A tryptophan on a loop just ahead of the paired cysteines marked the binding site on this target, a bacterial thioredoxin. All structures and binding effects described here were predicted by computation, and none was measured at the bench.

Target sequence: MSDKLHFVCPHCHTTNRIAVDQLGSAPDCGSCHQPLVTGQPVALDAQSFARHVGRSQVPVVVDFWAPWCGPCRMMAPAFEQAAQALAPGVQLAKLDTEAHPHAAAPWNIRSIPTMVVFKEGREIARVSGALPAGEIVRWVRSVV

Starting binder, a 69-residue minibinder of three helices: SEEERREVLRFLEANREGFAEFVRKYADELSREELERLFFKRFGMFQHDEEDRRLFRELFDDIYDELNR

A model of the two together, with the target as the first chain:
């Protein structure tokens, strides 16, 4: 009998309860019927940030960024590549700190880009500065 | 701490062009005082203590003085 976990839909942000062994089988969201595993970062607002960090039982890596931040924009393709490599066991996400400063404030972000790994609602690691995709993947795997 | 100060300094240097672009955008429309106030409000999320604010003020002054030439 396989264990189950809570997986937050990257499209509608509904919490799904799915079997761990089903993550590799392209499960669909029970609410919106779109694929739960996309291999792509999810763009968050304040409400979906709280849902993903608070309810997801897979690790969530959030890239705190802003449109005016040159290094943030330069890292974006690497973060997309890392999302593909780390799926399905890790969900990558992005939070625009200019658009959603109140969601970012509790986490004391001193610089951007900063990636924070959340597990079970708690920060377990962070790193500041732009990184290439291989370094993002290696770092995330070392802490989860 | 020293590590936090170094992080902020690296961040300010890495994003200097973005900060300068913001200042240039409003330099013809606002007084120095008005522009400084807007700059600190816009980037306030990254200012957690008095040392952070001092570093941001030094950056603003440096950028503004460059544009005034």
């Amino acid at each position: 009998m396989s264990d189950k976990l809570h997986f937050v839909c990257p499209h509608c942000h509904t919490t799904n309860r799915i079997a761990v062994d089903q993550l590799g089988s392209a499960p669909d969201c029970g609410s919106c019927h779109q694929p739960l595993v996309t291999g792509q970062p999810v763009a968050l607002d304040a409400q979906s940030f709280a849902r993903h960090v608070g309810r997801s039982q897979v690790p969530v890596v959030v890239d705190f960024w802003a449109p005016w931040c040159g290094p943030c924009r330069m890292m974006a393709p690497a973060f997309e590549q890392a999302a593909q490599a780390l799926a399905p066991g890790v969900q990558l996400a992005k939070l625009d700190t200019e658009a959603h400063p109140h969601a970012a404030a509790p986490w004391n972000i001193r610089s951007i880009p900063t990636m924070v790994v959340f597990k079970e609602g708690r920060e377990i690691a962070r790193v500041s500065g732009a990184l290439p995709a291989g370094e993002i993947v290696r770092w995330v795997r070392s802490v989860v | 701490s020293e590590e936090e100060r170094r992080e902020v300094l690296r961040f300010l240097e890495a994003n200097r062009e973005g900060f300068a672009e913001f200042v240039r955008k409003y330099a013809d429309e606002l007084s120095r005082e008005e522009l400084e106030r807007l700059f600190f409000k816009r980037f306030g999320m990254f200012q957690h203590d008095e040392e952070d604010r001092r570093l941001f003020r030094e950056l603003f002054d440096d950028i503004y003085d460059e544009l005034n030439r």

At the start, the binder's Phe11, Asn15, Phe19, Phe43 and Phe46 gathered around that tryptophan, the target's Trp68. The binder also lay along the target loop from Asn108 to Ile112, where its Glu4, Asp49 and Asp52 formed salt bridges with Arg110. Every edit below was made in the binder, and each variant was built on and compared with the current lead, initially the starting design.

The first variant put tyrosine in place of Met45, a second-helix residue that rested against the target's Thr97 and Ile109. The ranking was essentially unchanged, and the edit was dropped. Tyrosine kept Thr97 but not Ile109, while the binder's Phe46 lost touch with the target's Ile109 and Arg110. There seemed to be room for a ring here, but no reward for one.

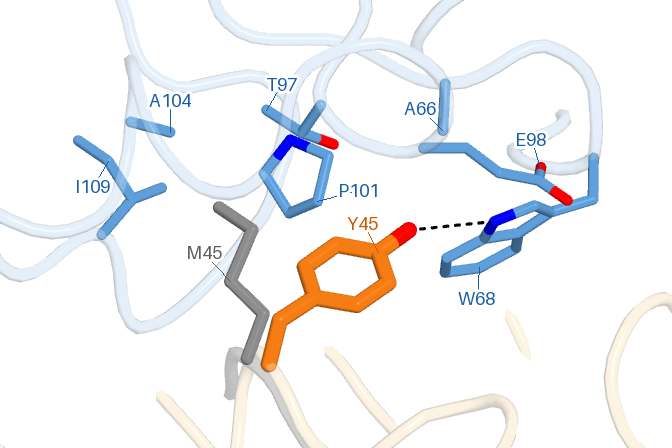
Tyrosine in place of Met45 near the target's Thr97 and Ile109, with the old side chain gray, the new one orange and target residues blue. These views use one predicted model apiece and draw its polar contacts as dashes; only those that persist from model to model count as bonds in the text.

Next came aspartate in place of Glu21, on the first helix and without a lasting target contact. This variant ranked better and became the current lead. The shorter acid made no lasting contact either, so the interface did not explain the gain.

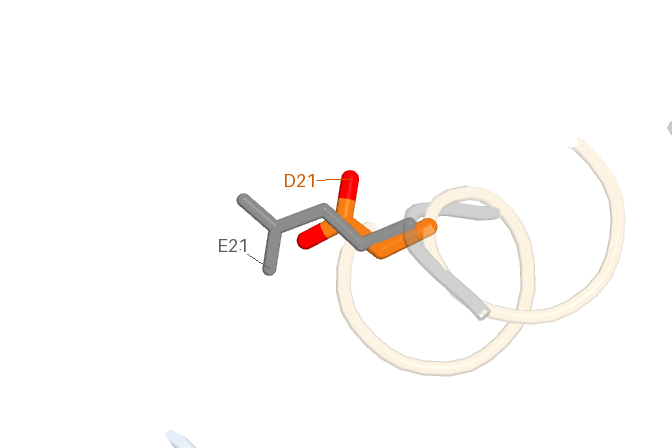
Aspartate in place of Glu21, with no target residue near enough to draw.

One variant combined serine in place of Gly18, leucine in place of Met45, arginine in place of His48 and glutamate in place of Asp52. Gly18 had grazed the target's Trp68, Met45 had leaned on Thr97, and Asp52 had paired with Arg110. His48, in a binder loop, had touched the target's Asn108 and Arg110 and hydrogen-bonded to the Ile109 backbone. The combination ranked far worse and was discarded.

Ser18 hydrogen-bonded to the backbone of the target's Trp68, Leu45 shifted to Pro101, and Glu52 kept the salt bridge. Arg48 hydrogen-bonded to the target's Asn108 but brought a positive charge close to Arg110. Binder-to-target contacts from Asn15 to Pro71, Phe46 to Ser111 and Asp49 to Arg110 disappeared, although Phe46 gained Thr97. Charge repulsion was a plausible cause, but no single edit could be blamed.

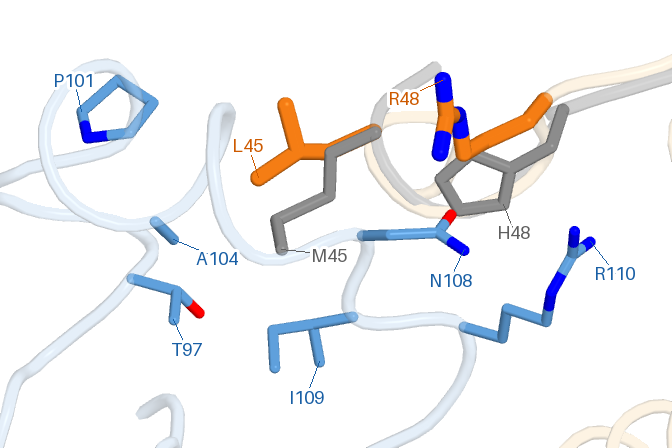
Arginine in place of His48 and leucine in place of Met45, with the target's Thr97, Pro101, Asn108 and Arg110.

Valine in place of Glu4 altered a first-helix residue that lay against the target's Arg110. It ranked worse, and glutamate stayed. Valine still touched Arg110, and the binder's Met45 picked up the target's Ala104. The likely cost was the loss of a negative charge beside the arginine, even though the current lead showed no salt bridge from this position.

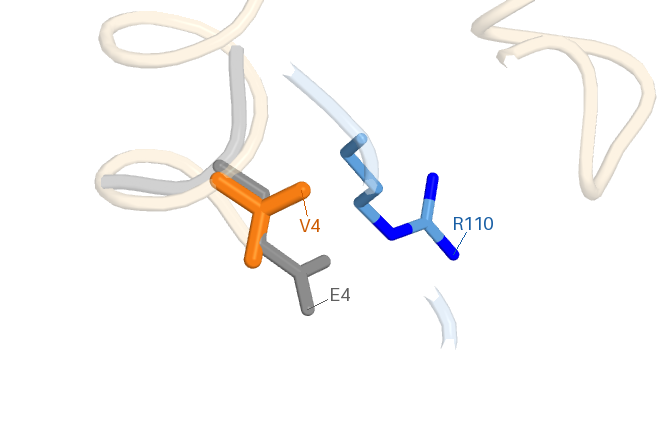
Valine in place of Glu4, beside the target's Arg110.

One helical turn along, alanine went in place of Glu7, which had nestled against the target's Ser111 and Ser128 and hydrogen-bonded to both. The ranking came out far worse, so the edit was not kept. Alanine only brushed the serines, and a new contact from the binder's Val8 to the target's Arg110 did not compensate. A methyl group cannot accept hydrogen bonds, which probably accounted for the loss.

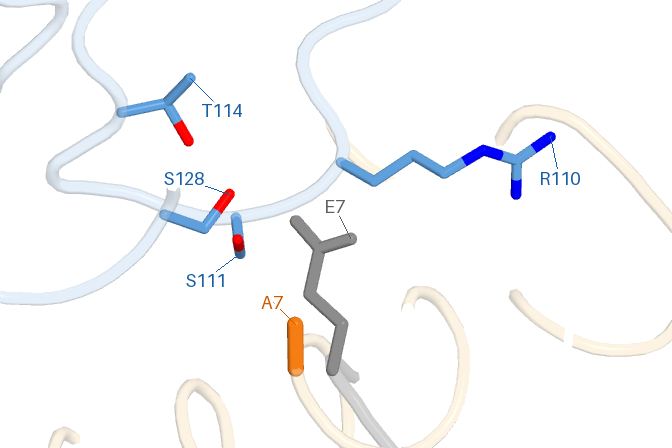
Alanine in place of Glu7, with the target's Ser111 and Ser128.

The next edit was methionine in place of Phe46, whose ring extended from the second helix to the target's Trp68, Arg110, Ser111 and Ile112. This ranked far worse and was set aside. The variant could not be placed reliably on the target, leaving no new contacts to interpret. A flexible chain presumably made a poor substitute for a broad, rigid ring.

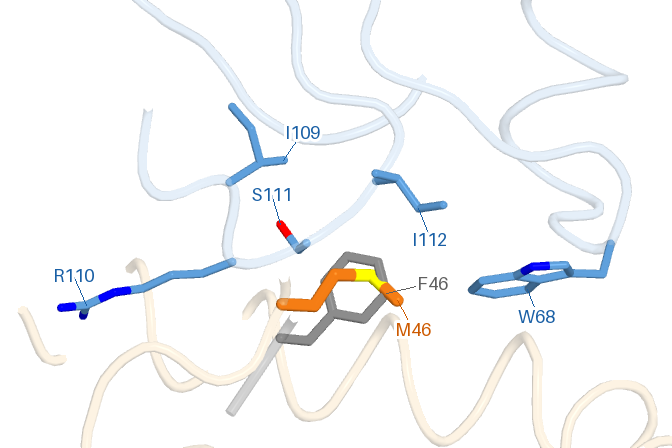
Methionine in place of Phe46, with the target's Trp68 and Ile109 through Ile112.

Histidine in place of Phe46 put a different ring at the same position, between the target's tryptophan and the neighboring loop. It too ranked far worse, and phenylalanine remained. The binding arrangement was again uncertain. Histidine is smaller and more polar, which suggested that an aromatic ring alone was not enough.

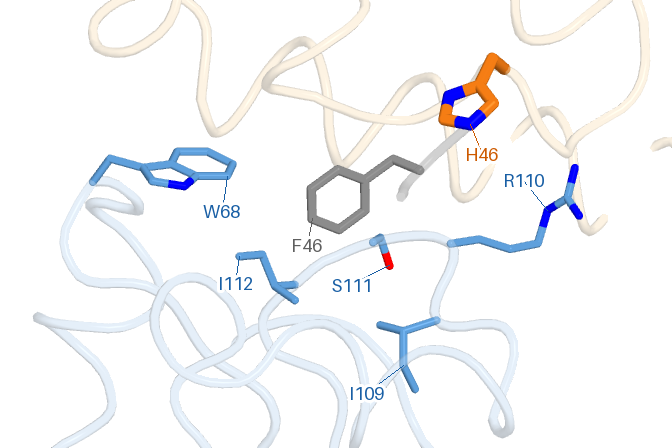
Histidine in place of Phe46, overlaid on the earlier design's pose, with the target's Trp68 and Ile109 through Ile112.

Valine in place of Met45 shortened the side chain that met the target's Thr97. The variant ranked about level with the current lead and was not adopted. Valine only skimmed the target's Pro101, Ala104 and Ile109, while the binder's Val8 and His48 gained packing against Arg110 and Ile109, respectively. With tyrosine also neutral, position 45 appeared to contribute little.

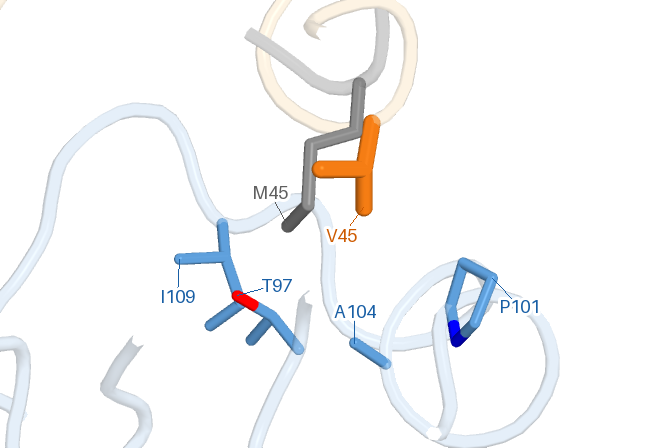
Valine in place of Met45, with the target's Thr97, Pro101, Ala104 and Ile109.

Another variant carried lysine in place of Arg42, isoleucine in place of Gln47, asparagine in place of Asp49 and serine in place of the binder's Asn68. Arg42, on the second helix, had formed a salt bridge with the target's Glu98, and Asp49, in the loop, had formed one with Arg110. The other two had no persistent target contact. Together the edits ranked better, and all four passed into the current lead.

Lys42 preserved the bridge to the target's Glu98, Asn49 was left just grazing Arg110, and Ile47 and Ser68 stayed clear of the target. The contacts offered no reason for the gain, and no edit could be credited alone. The salt bridge from position 49 was evidently dispensable in this combination.

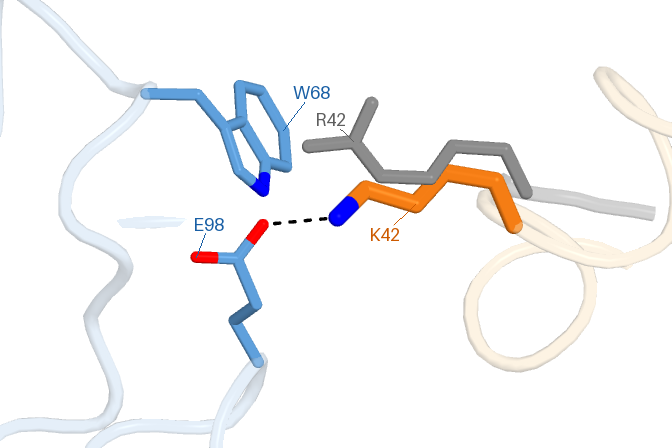
Lysine in place of Arg42, with the target's Trp68 and Glu98.

Glutamate in place of Asp52 was then tested alone, lengthening the third-helix acid that paired with the target's Arg110. The ranking hardly moved, and aspartate was retained. The bridge survived and the binder's Glu4 regained its own, while the binder's His48 lost its hydrogen bond to the target's Ile109 backbone. Either acid seemed able to serve.

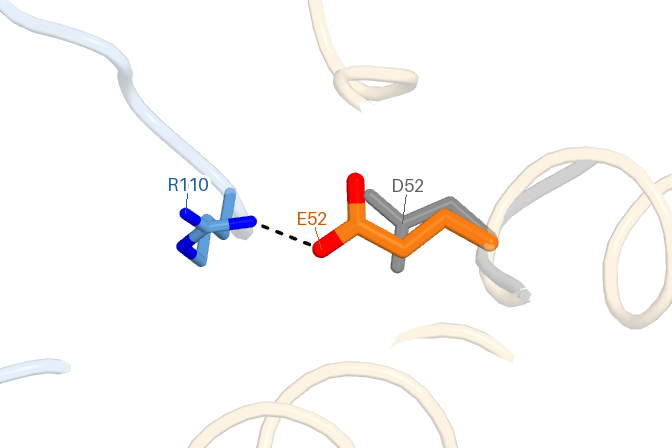
Glutamate in place of Asp52, beside the target's Arg110.

On the first helix, lysine went in place of Phe11, which had pressed against the target's Trp68, Ser111 and Ile112. Far worse was the result, and the edit went no further. No dependable model of the complex emerged. The edit removed a nonpolar ring and introduced a charge that would probably be costly to bury between tryptophan and isoleucine.

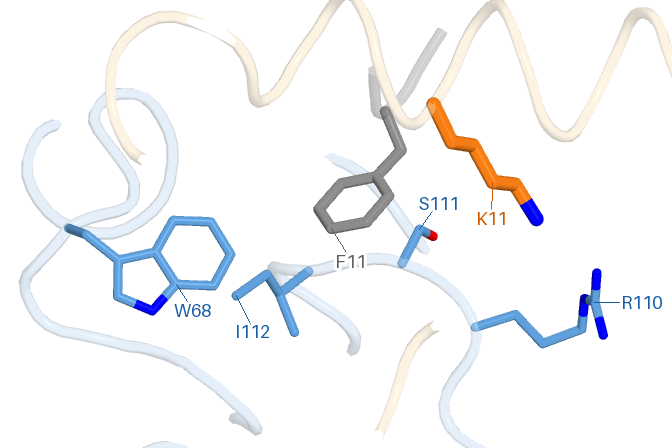
Lysine in place of Phe11, with the target's Trp68, Ser111 and Ile112.

Lysine in place of Glu7 reversed the charge of the residue hydrogen-bonded to the target's Ser111 and Ser128. The variant ranked far worse and was abandoned. Lysine found no stable partner, and the target's Ile109 lost both its packing with the binder's Phe46 and its backbone hydrogen bond to the binder's His48. Like alanine, lysine cannot accept hydrogen bonds through its side chain, the likeliest shared explanation.

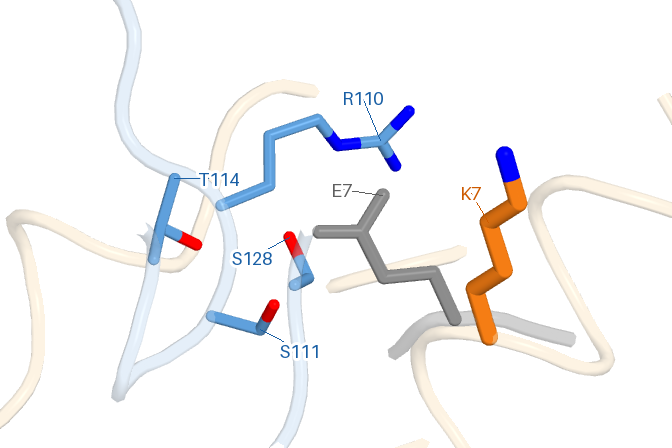
Lysine in place of Glu7, with the target's Arg110, Ser111 and Ser128.

Arginine in place of Leu38 changed a second-helix position with no regular target contact. It ranked neither better nor worse to any clear degree, and leucine stayed. Arginine did not engage the target either, consistent with a position outside the interface.

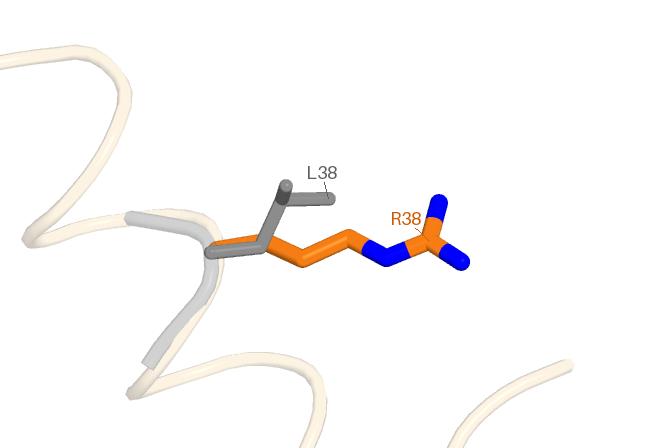
Arginine in place of Leu38, with no target residue within drawing range.

Methionine in place of Lys42 followed, at the salt bridge to the target's Glu98. Against the current lead this ranked far worse, so lysine was kept. Methionine still lay against Glu98 but could not pair with its charge, and the binder's Glu7 stopped packing against the target's Ser128. Since arginine and lysine had both formed the bridge, positive charge probably mattered more than side-chain length.

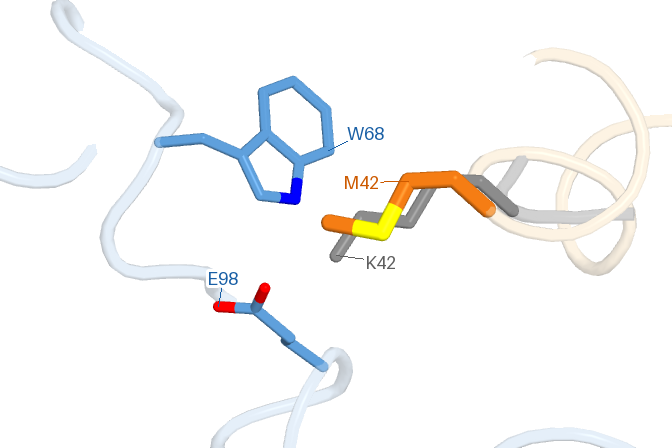
Methionine in place of Lys42, with the target's Trp68 and Glu98.

Leucine was put in place of Phe46, which in the current lead touched the target's Trp68 and the stretch from Ile109 to Ile112. The variant ranked far worse and was rejected. Its position on the target could not be settled. Taken with methionine and histidine, this suggested a need for size, flatness and nonpolar character together.

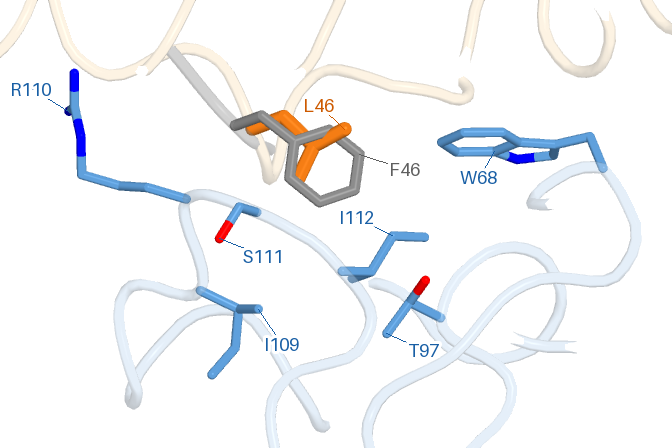
Leucine in place of Phe46, with the target's Trp68, Thr97 and Ile109 through Ile112.

Arginine in place of Glu4 changed the acid lying alongside the target's Arg110. The ranking was far worse, and the current lead stood. The prediction gave no trustworthy binding geometry. Repulsion between the arginines would fit the trend here, in which an acid did best, neutral valine worse and a positive charge worst.

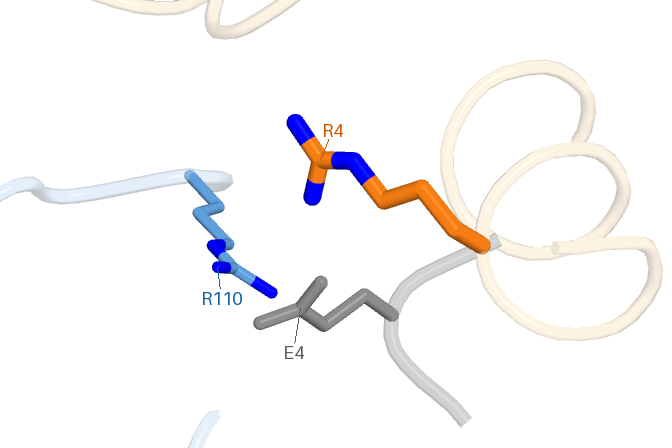
Arginine in place of Glu4, next to the target's Arg110.

Serine in place of Phe11 removed the ring that met the target's Trp68, Ser111 and Ile112. This variant ranked worse and was not carried forward. Serine touched only Ser111, and the binder's Asn15 gained a hydrogen bond to the target's Ile112 backbone. Lost nonpolar packing probably explained the drop, with a small neutral residue less disruptive than lysine.

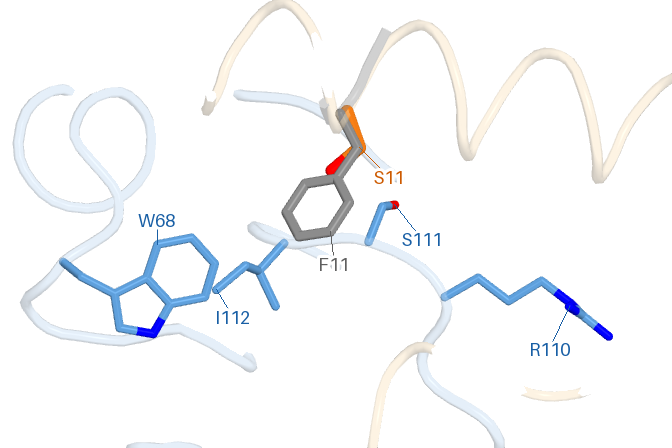
Serine in place of Phe11, with the target's Trp68, Ser111 and Ile112.

Histidine in place of Phe56 altered a third-helix residue with no sustained target contact. It ranked better and became the current lead. Histidine also stayed off the target, but the binder's Glu4 formed a salt bridge with the target's Arg110, and the binder's Glu7 and Val8 settled against that arginine. A subtle shift of the helices might have been responsible, though the contacts did not show how.

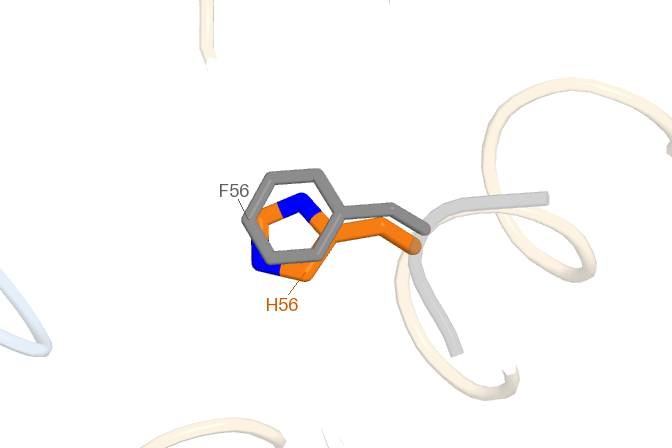
Histidine in place of Phe56, with no target residue close enough to show.

That variant was the best overall and ranked far better than the start, with a confidently predicted interface. It carried Asp21, Lys42, Ile47, Asn49, Ser68 and His56.

Final binder: SEEERREVLRFLEANREGFADFVRKYADELSREELERLFFKKFGMFIHNEEDRRLHRELFDDIYDELSR

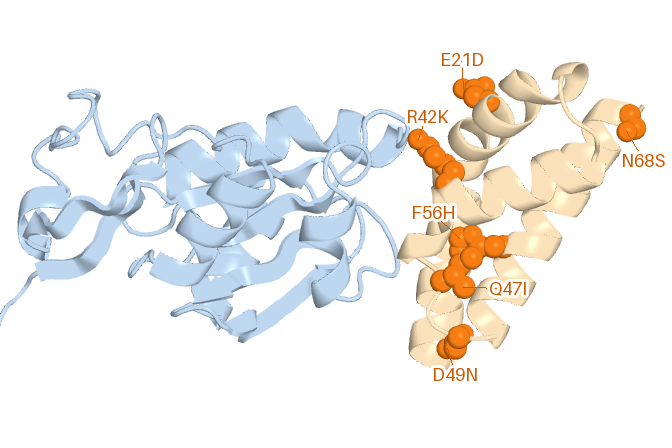
The final complex, with the target pale blue, the binder pale orange and the side chains that differ from the start as orange spheres.

The predictions favored a nonpolar center with well-matched polar partners around it. The center was the binder's Phe46 and Phe11, against the target's Trp68, Ser111 and Ile112, and every replacement tried for either ranked worse. The binder's Asn15, Phe19 and Phe43 also touched Trp68 but were never varied. Around this center, the predictions favored glutamate at binder position 7 for the target's Ser111 and Ser128, a positive side chain at 42 for Glu98, and an acid at 4 for Arg110. Either acid served at binder position 52, also facing Arg110. The binder's His48 hydrogen-bonded to the target's Ile109 backbone but was never edited alone, while positions 38 and 45 tolerated the single edits tried.

The changes to avoid, on these predictions, were replacing the central phenylalanines, removing the charge at position 42 or the acceptor at 7, and bringing positive charge near the target's Arg110. The gains came from variants that preserved these features and mostly changed residues outside the interface, for reasons the contacts left largely unexplained.